Designing an Antibody Fv Against Toxin RelG

Target, toxin RelG: MTWKVEYLASAAKSFKKIDPQHRRRIRAYLEERVVSLDHPRQLGKPLRGELTEFWRYRVGDYRIICQIQDDRLVVLVVRAAHRKDVYEG

Starting Fv: VH: QVQLQQSGSEMARPGASVKLPCKASGDSFDKAKFHWVKQRHGHGPEWIGNIALLIDFTNYAEKFKNKVTLTVDRSSRTVYMHLSRLTSEDSAVYYCTRSSKGSNLAYWGQGTSLTVSS VL: DILMTQTPLSLPVSLGDQASISCRSSQNLLNVYGNYNLEWYLQRPGQSPKLLIYKASNRASGVPDRFSGSGSGTDFTLKISRVEAEDLGIYYCFQSKTLTKTFGGGTKLEIK

Predicted structure:
Amino acid sequence: MTWKVEYLASAAKSFKKIDPQHRRRIRAYLEERVVSLDHPRQLGKPLRGELTEFWRYRVGDYRIICQIQDDRLVVLVVRAAHRKDVYEG
Amino acid sequence: QVQLQQSGSEMARPGASVKLPCKASGDSFDKAKFHWVKQRHGHGPEWIGNIALLIDFTNYAEKFKNKVTLTVDRSSRTVYMHLSRLTSEDSAVYYCTRSSKGSNLAYWGQGTSLTVSS
Amino acid sequence: DILMTQTPLSLPVSLGDQASISCRSSQNLLNVYGNYNLEWYLQRPGQSPKLLIYKASNRASGVPDRFSGSGSGTDFTLKISRVEAEDLGIYYCFQSKTLTKTFGGGTKLEIK
């Protein structure tokens, strides 16, 4: 009944490279704000082109790329990185 | 127009590693998603994994996670598939593919035939 | 991983026949955009696979209209209204719903 956040193993590795304070802000945003919504797509935007299977959230200067798995009620984090290192679109 | 150039044949010995190139032409390379597909003679294709360049994301089928690494050289517009600890089971044709907006394996290279033998 | 099961394994036909190939997935392939993450590919003898159908029912560029895809949920069908010699080969379905993609086992379309 409730949405959960999961992290792909590769995303967990890149997440550890982020400053701890920013990591806490990102976790709080995803695990407290996004998953408390009626639907996690009420925030963020889809990626375009060849990447429409992915959803993007913004937390400060960080971009959080997810796959939203409706059948499992999971927001799967596939990448988290500073906007200068990720999609400039 | 999208075209994917692969080497025609590669030979290797058991235990070695090999790096298979896929040189891509066409627009929007930096926003592209590439997949690799293995096909042993007389068998159906197997999806190996993909690389989404815009977001630096790679994913692999479980069977290939400890065998394959996908990388890119953006300056030469070349995606690579690295295969390690080769055995005869790795002898196959390996296809490089690219997504379109609406589909995953829209463009196919001609395939690289890898032979692993002593 | 999503299991993709194709039937039949072999489909003998005469030229001009209608052919029908089934693909069943272990999970619903509907995405949030209202599309099914199901594609069909043909591999002719000695060739790379070629995209025929994407999003379950859309023909790829250059694919003749005798090919049609249909289905929903977990059950999908590829139909060929009048088989021509160039249609012979092995047909594969492919799911892209999950991060790990999978092919079906294939259906060989061959002359009786």
């Amino acid at each position: 009944m409730t949405w959960k956040v999961e992290y792909l193993a590769s995303a967990a590795k890149s997440f550890k490279k982020i400053d701890p304070q920013h990591r806490r802000r990102i976790r709080a945003y995803l695990e407290e704000r996004v998953v408390s919504l009626d639907h996690p797509r009420q925030l963020g935007k889809p990626l375009r082109g060849e990447l429409t299977e992915f959803w993007r959230y913004r937390v400060g200067d960080y971009r959080i790329i997810c796959q939203i798995q409706d059948d499992r009620l999971v927001v799967l984090v596939v990448r988290a990185a500073h906007r200068k290192d990720v999609y400039e679109g | 127009q999208v075209q994917l150039q692969q080497s025609g044949s590669e030979m290797a010995r058991p235990g070695a590693s090999v790096k298979l190139p896929c040189k891509a032409s066409g627009d929007s390379f930096d926003k592209a998603k590439f997949h690799w597909v293995k096909q042993r003679h007389g068998h159906g294709p197997e999806w190996i994994g993909n690389i989404a360049l815009l977001i630096d994301f790679t994913n692999y089928a479980e069977k290939f996670k400890n065998k394959v690494t996908l990388t890119v050289d953006r300056s030469s517009r070349t995606v690579y598939m690295h295969l390690s600890r080769l055995t005869s089971e790795d002898s196959a044709v390996y296809y490089c593919t690219r997504s379109s907006k609406g589909s995953n394996l829209a463009y196919w290279g001609q395939g690289t035939s890898l032979t692993v033998s002593s | 991983d999503i299991l993709m099961t194709q039937t039949p394994l072999s489909l003998p036909v005469s030229l001009g026949d209608q052919a029908s190939i089934s693909c069943r997935s272990s999970q619903n392939l509907l995405n949030v955009y209202g599309n099914y993450n199901l594609e069909w590919y043909l591999q002719r003898p000695g060739q790379s696979p070629k995209l025929l159908i994407y999003k379950a029912s859309n023909r790829a560029s250059g694919v003749p209209d005798r090919f049609s895809g249909s289905g929903s949920g977990t059950d999908f069908t590829l139909k060929i209204s009048r088989v021509e010699a160039e249609d012979l080969g092995i047909y594969y379905c492919f799911q892209s719903k999950t991060l790990t993609k999978t092919f079906g086992g294939g259906t060989k379309l061959e002359i009786k």

All structures and effects on binding were computed, not measured. Residues are numbered sequentially along each chain; H: and L: mark the antibody's heavy and light chains, and unprefixed residues belong to RelG.

The first design, H:L54F/H:I55L/H:F57L, altered CDR-H2. H:Leu54 had touched Leu51 and Tyr87; H:Ile55, Phe54, Ile65 and Arg79; and H:Phe57, Leu8, Phe54 and Val78. The variant was predicted to lose much of its affinity and was dropped. It could not be placed reliably on RelG, suggesting that this largely hydrophobic surface demands shape as well as nonpolar character.

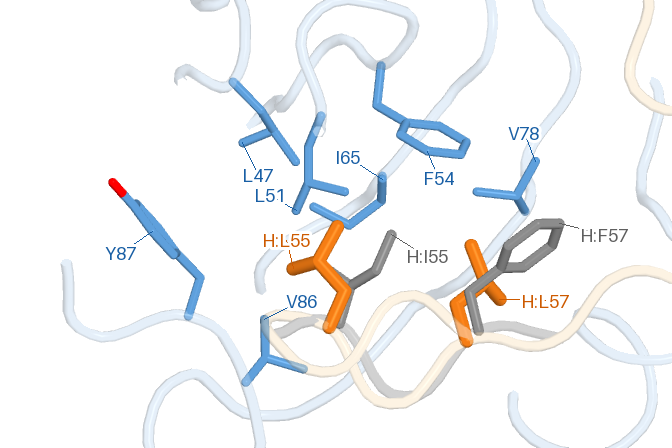
H:I55L/H:F57L overlaid on the earlier pose near Phe54, Ile65 and Val78, with old side chains gray, new ones orange and target residues blue. Here and below, any dashes link polar atoms that lie close in one sampled model; the text counts only contacts that most of the models share.

Next came H:K33L/H:S99A/L:V32I. H:Lys33, in CDR-H1, had hydrogen-bonded to Glu50, touched Leu51 and formed a salt bridge with Glu53. H:Ser99 had rested against Glu50, and L:Val32 against Arg41. Introducing these substitutions raised the predicted affinity, and this design became the current lead. H:Leu33 gave up the salt bridge but kept a backbone hydrogen bond to Glu50 and contact with Leu51, which H:Ala52 now also touched. H:Ala99 stayed against Glu50, while L:Ile32 added Trp55. Better nonpolar packing may explain the gain, though no single substitution could be credited.

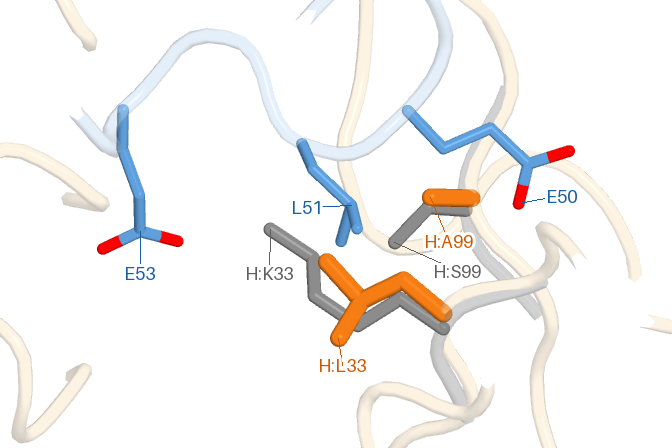
H:K33L/H:S99A with Glu50, Leu51 and Glu53.

H:L33G removed the side chain lying against Leu51. The computed effect was strongly unfavorable. No reliable pose emerged, probably because glycine left a gap and loosened the backbone that bonded to Glu50.

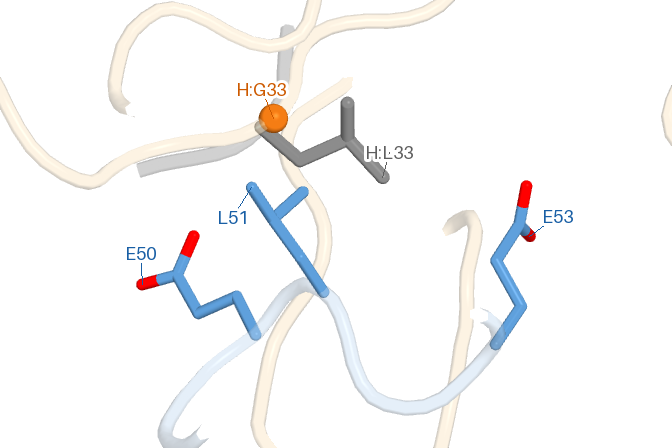
H:L33G with Glu50, Leu51 and Glu53.

H:L54S replaced a CDR-H2 leucine that by then touched only Leu51. The variant gained predicted affinity and became the current lead. H:Ser54 lay against Tyr87 and hydrogen-bonded to its backbone, and H:Ile55 reached Val86. The smaller residue apparently let the two main chains approach each other.

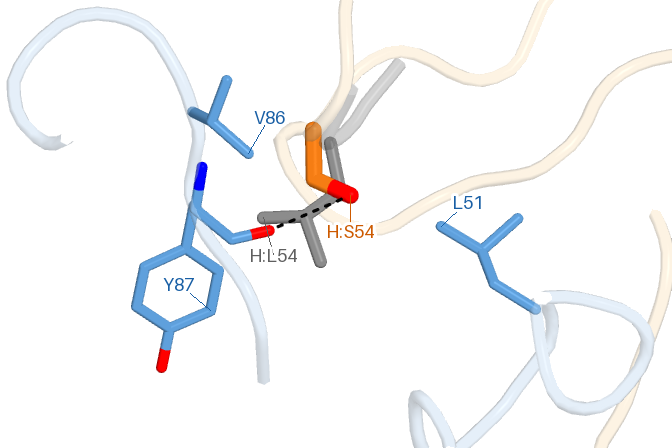
H:L54S with Leu51, Val86 and Tyr87.

L:I32Y changed the CDR-L1 residue resting against Arg41. Introducing it raised the modelled affinity, and it was carried into the current lead. Tyrosine had the same partner, so the contacts alone did not explain the gain, although an aromatic ring can pair well with arginine's flat, charged end.

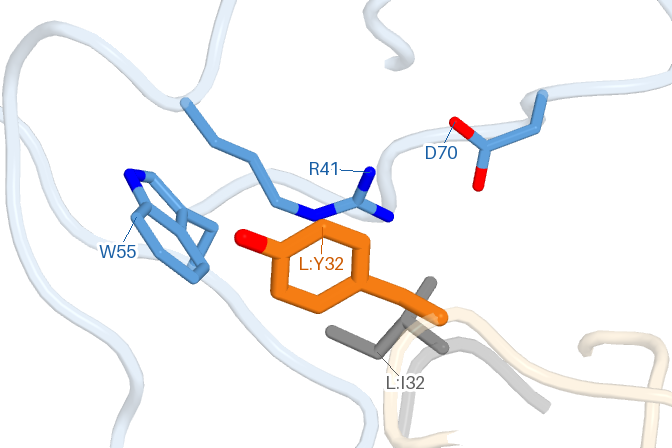
L:I32Y with Arg41, Trp55 and Asp70.

H:L33T put a polar residue where leucine touched Leu51. The predicted effect was unfavorable. Threonine added a hydrogen bond to Glu50, but both it and H:Ala52 lost Leu51, and the salt bridge from H:Arg98 to Glu50 disappeared. The new bond seemingly could not repay those losses.

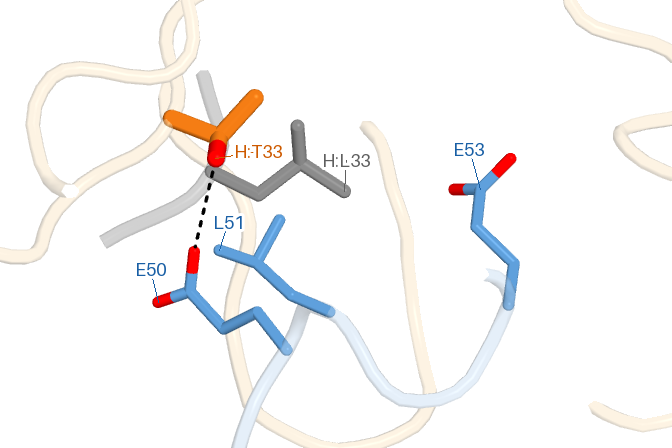
H:L33T with Glu50, Leu51 and Glu53.

L:L99N replaced the CDR-L3 leucine that contacted Leu8, Phe54 and Gln67. The variant lost predicted affinity. Asparagine hydrogen-bonded to Gln67 but left both hydrophobic partners, and CDR-H2 shifted, breaking the main-chain bond between H:Ser54 and Tyr87. The leucine probably helped seat both antibody chains.

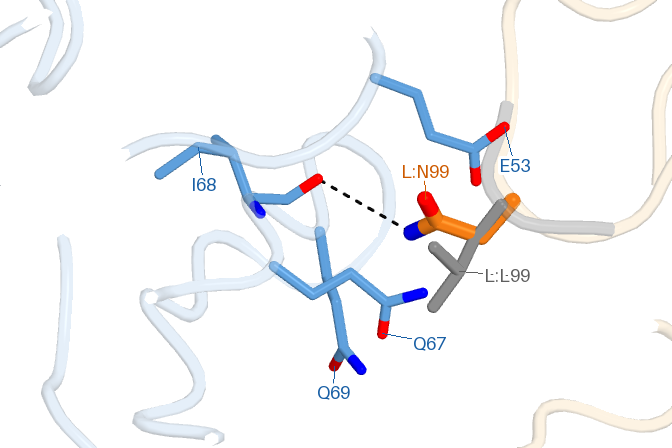
L:L99N near Glu53, Gln67 and Gln69, with the previous binder overlaid on the new pose.

In H:A32L/H:D56E/H:F57I, the original alanine had grazed Glu50, the aspartate had bonded to Arg79, and the phenylalanine had covered Leu8, Phe54 and Val78. Introducing the three sharply lowered the predicted affinity. H:Leu32 found no stable partner, H:Glu56 kept the salt bridge, and H:Ile57 moved from Leu8 and Phe54 toward Ile65 and Arg79. Backbone bonds to Glu50 and Tyr87 also vanished. Losing the ring was a plausible cause, but was not tested alone.

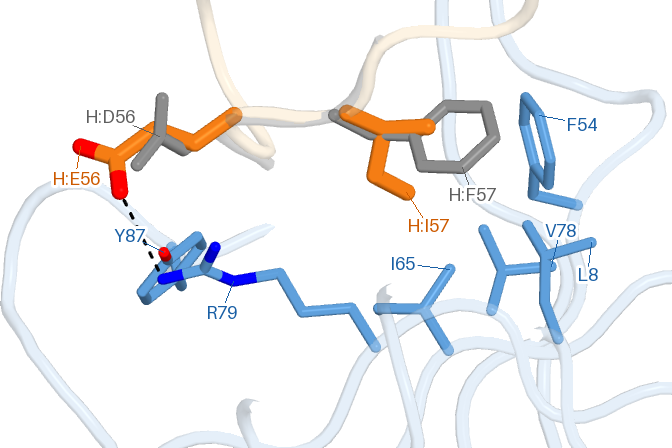
H:D56E/H:F57I with Leu8, Phe54, Ile65, Val78 and Arg79.

H:S100G altered a CDR-H3 serine that only brushed Glu50. It had essentially no computed effect and was not adopted. Glycine remained at the margin, near Gly49 and Glu50, so the hydroxyl had probably contributed little.

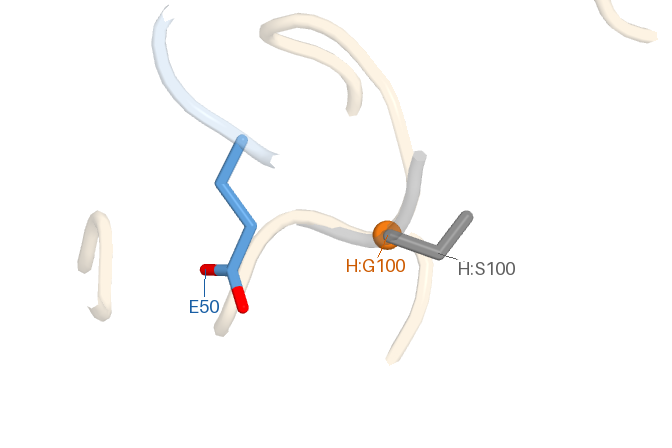
H:S100G with Glu50.

H:D30S/H:F57I/L:Y33L replaced an aspartate without a stable partner, the ring over Leu8, Phe54 and Val78, and a tyrosine skimming Pro46, Thr52 and Trp55. The variant suffered a large predicted loss of affinity. Neither H:Ser30 nor L:Leu33 engaged RelG, H:Ile57 again moved toward Ile65 and Arg79, and L:Leu99 lost Leu8. Uncovering Leu8 may have been costly, though the other substitutions could have contributed.

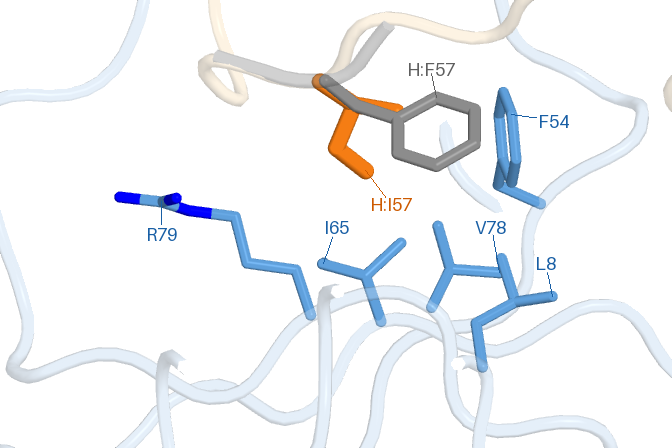
H:F57I with Leu8, Phe54, Ile65, Val78 and Arg79.

L:K97Y replaced the CDR-L3 lysine that formed a salt bridge with Asp71. Introducing it left the predicted affinity about the same, and the current lead was retained. Tyrosine lay against Asp71, and L:Gln27 gained a hydrogen bond to that aspartate, perhaps offsetting the lost charge pair.

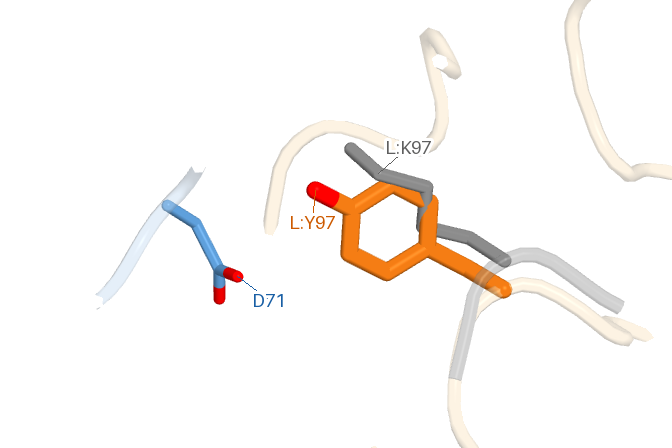
L:K97Y with Asp71.

H:F57L/H:K101R/L:L99Y changed both residues covering Leu8 and Phe54, along with a lysine on the fringe of Gly49 and Glu50. The modelled effect was unfavorable. H:Arg101 stayed peripheral, H:Leu57 touched Phe54, Gln67 and Val78, and L:Tyr99 lay against Gln67 and Gln69. None reached Leu8, and the main-chain bond to Tyr87 and salt bridge to Asp71 were lost, suggesting a poorer overall fit.

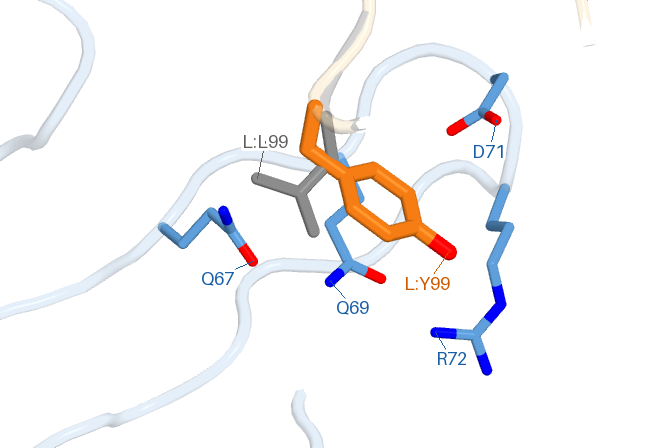
L:L99Y near Gln67, Gln69 and Asp71, with the previous binder overlaid on the new pose.

L:T98P replaced a CDR-L3 threonine in faint contact with Glu53 and Gln67. The variant's predicted affinity fell steeply. Proline touched Gln67, but CDR-H2 lost contacts with Leu47 and Leu51 and its main-chain bond to Tyr87. Proline restricts the backbone and may have reshaped its loop enough to displace the heavy chain.

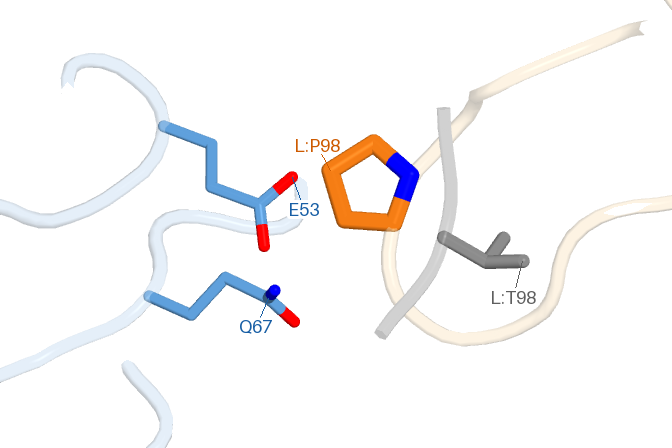
L:T98P with Glu53 and Gln67.

H:D56S removed the CDR-H2 carboxylate paired with Arg79. Introducing it roughly preserved the computed affinity, and it was not taken forward. Serine scarcely reached Arg79, so the salt bridge appeared dispensable, as is common when water competes for the charges.

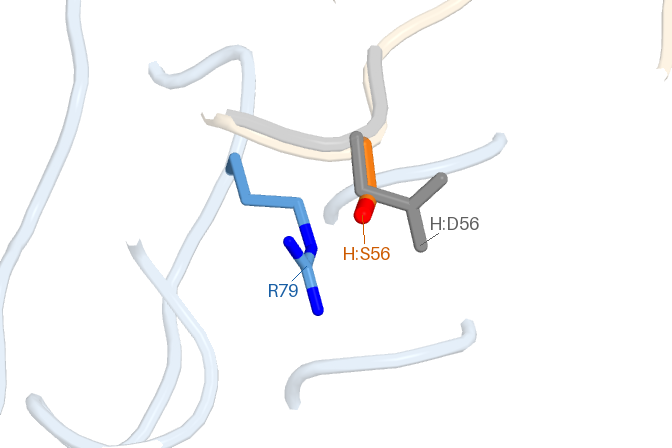
H:D56S with Arg79.

H:L33V/H:S54Y/H:F57S altered the residues engaging Glu50 and Leu51, Tyr87, and the patch of Leu8, Phe54 and Val78, respectively. The predicted effect was strongly unfavorable. H:Val33 kept its partners, H:Tyr54 touched Leu51 and Tyr87 without the main-chain bond, and H:Ser57 merely grazed Val78. Added bulk at H:54 and lost bulk at H:57 could both have hurt.

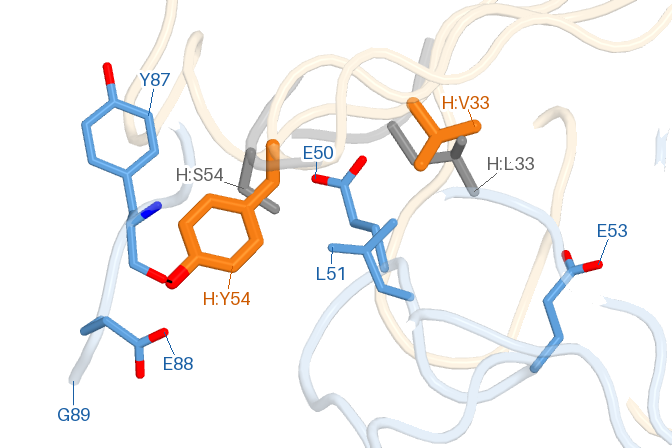
H:L33V/H:S54Y with Glu50, Leu51 and Tyr87.

H:L33I exchanged the leucine at Glu50 and Leu51 for its isomer. The variant lost predicted affinity. Isoleucine touched both residues, but the backbone bond to Glu50, the H:Arg98 salt bridge and the H:Ala52 contact with Leu51 were lost. As with threonine, branching next to the backbone may have fitted poorly.

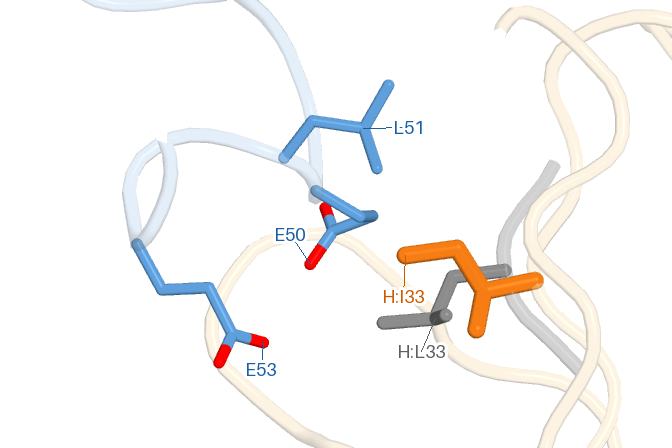
H:L33I with Glu50, Leu51 and Glu53.

L:L99E placed a charge where leucine met Leu8, Phe54 and Gln67. Introducing it lowered the predicted affinity. Glutamate lay against Gln67 and Gln69, close to the like-charged Asp71, and H:Ser54 lost its main-chain bond to Tyr87. Repulsion may have contributed, but neutral asparagine had also weakened modelled binding, pointing to lost hydrophobic contact as the shared cause.

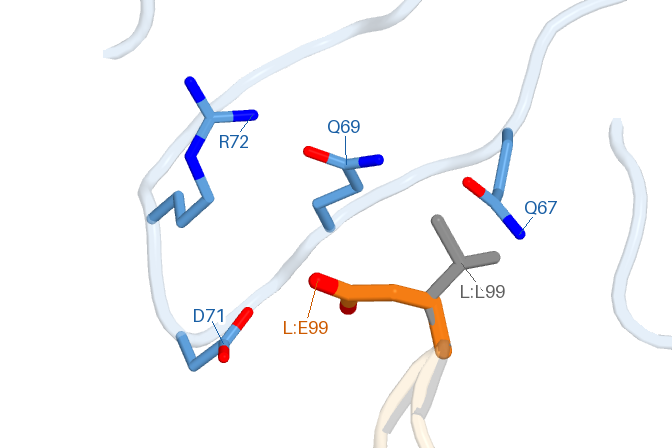
L:L99E near Gln67, Gln69 and Asp71, with the previous binder overlaid on the new pose.

The best design overall carried H:K33L/H:L54S/H:S99A/L:V32Y. Its interface was modelled with confidence, and it was predicted to bind far better than the starting Fv.

Its sequence: VH: QVQLQQSGSEMARPGASVKLPCKASGDSFDKALFHWVKQRHGHGPEWIGNIALSIDFTNYAEKFKNKVTLTVDRSSRTVYMHLSRLTSEDSAVYYCTRASKGSNLAYWGQGTSLTVSS VL: DILMTQTPLSLPVSLGDQASISCRSSQNLLNYYGNYNLEWYLQRPGQSPKLLIYKASNRASGVPDRFSGSGSGTDFTLKISRVEAEDLGIYYCFQSKTLTKTFGGGTKLEIK

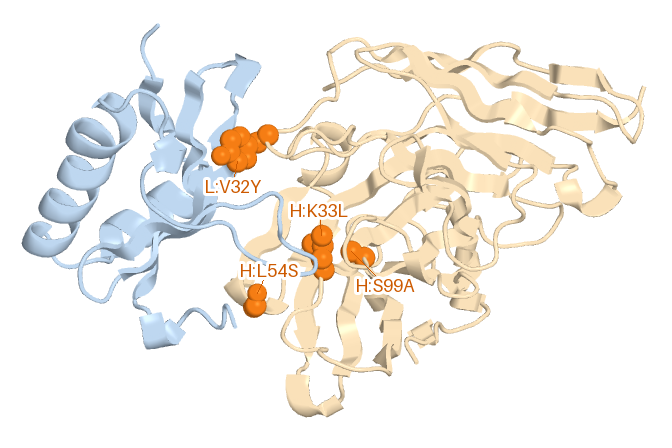
The final complex, with RelG pale blue, the Fv pale orange and side chains that differ from the start as orange spheres.

The predictions favored a binder that covered RelG's hydrophobic residues with well-fitted side chains while keeping backbone hydrogen bonds to Glu50 and Tyr87. They favored leucine at H:33 against Leu51, a small serine at H:54 beside Tyr87, tyrosine at L:32 against Arg41, and leucine at L:99 over Leu8 and Phe54. H:Ile55 and H:Phe57 completed the hydrophobic core of the interface; every design replacing the phenylalanine fared worse, although always with other substitutions present. The salt bridges from H:56 and L:97 appeared replaceable, as did the serine at H:100. The predictions argued against glycine or β-branched residues at H:33, polar or acidic residues at L:99, and proline at L:98.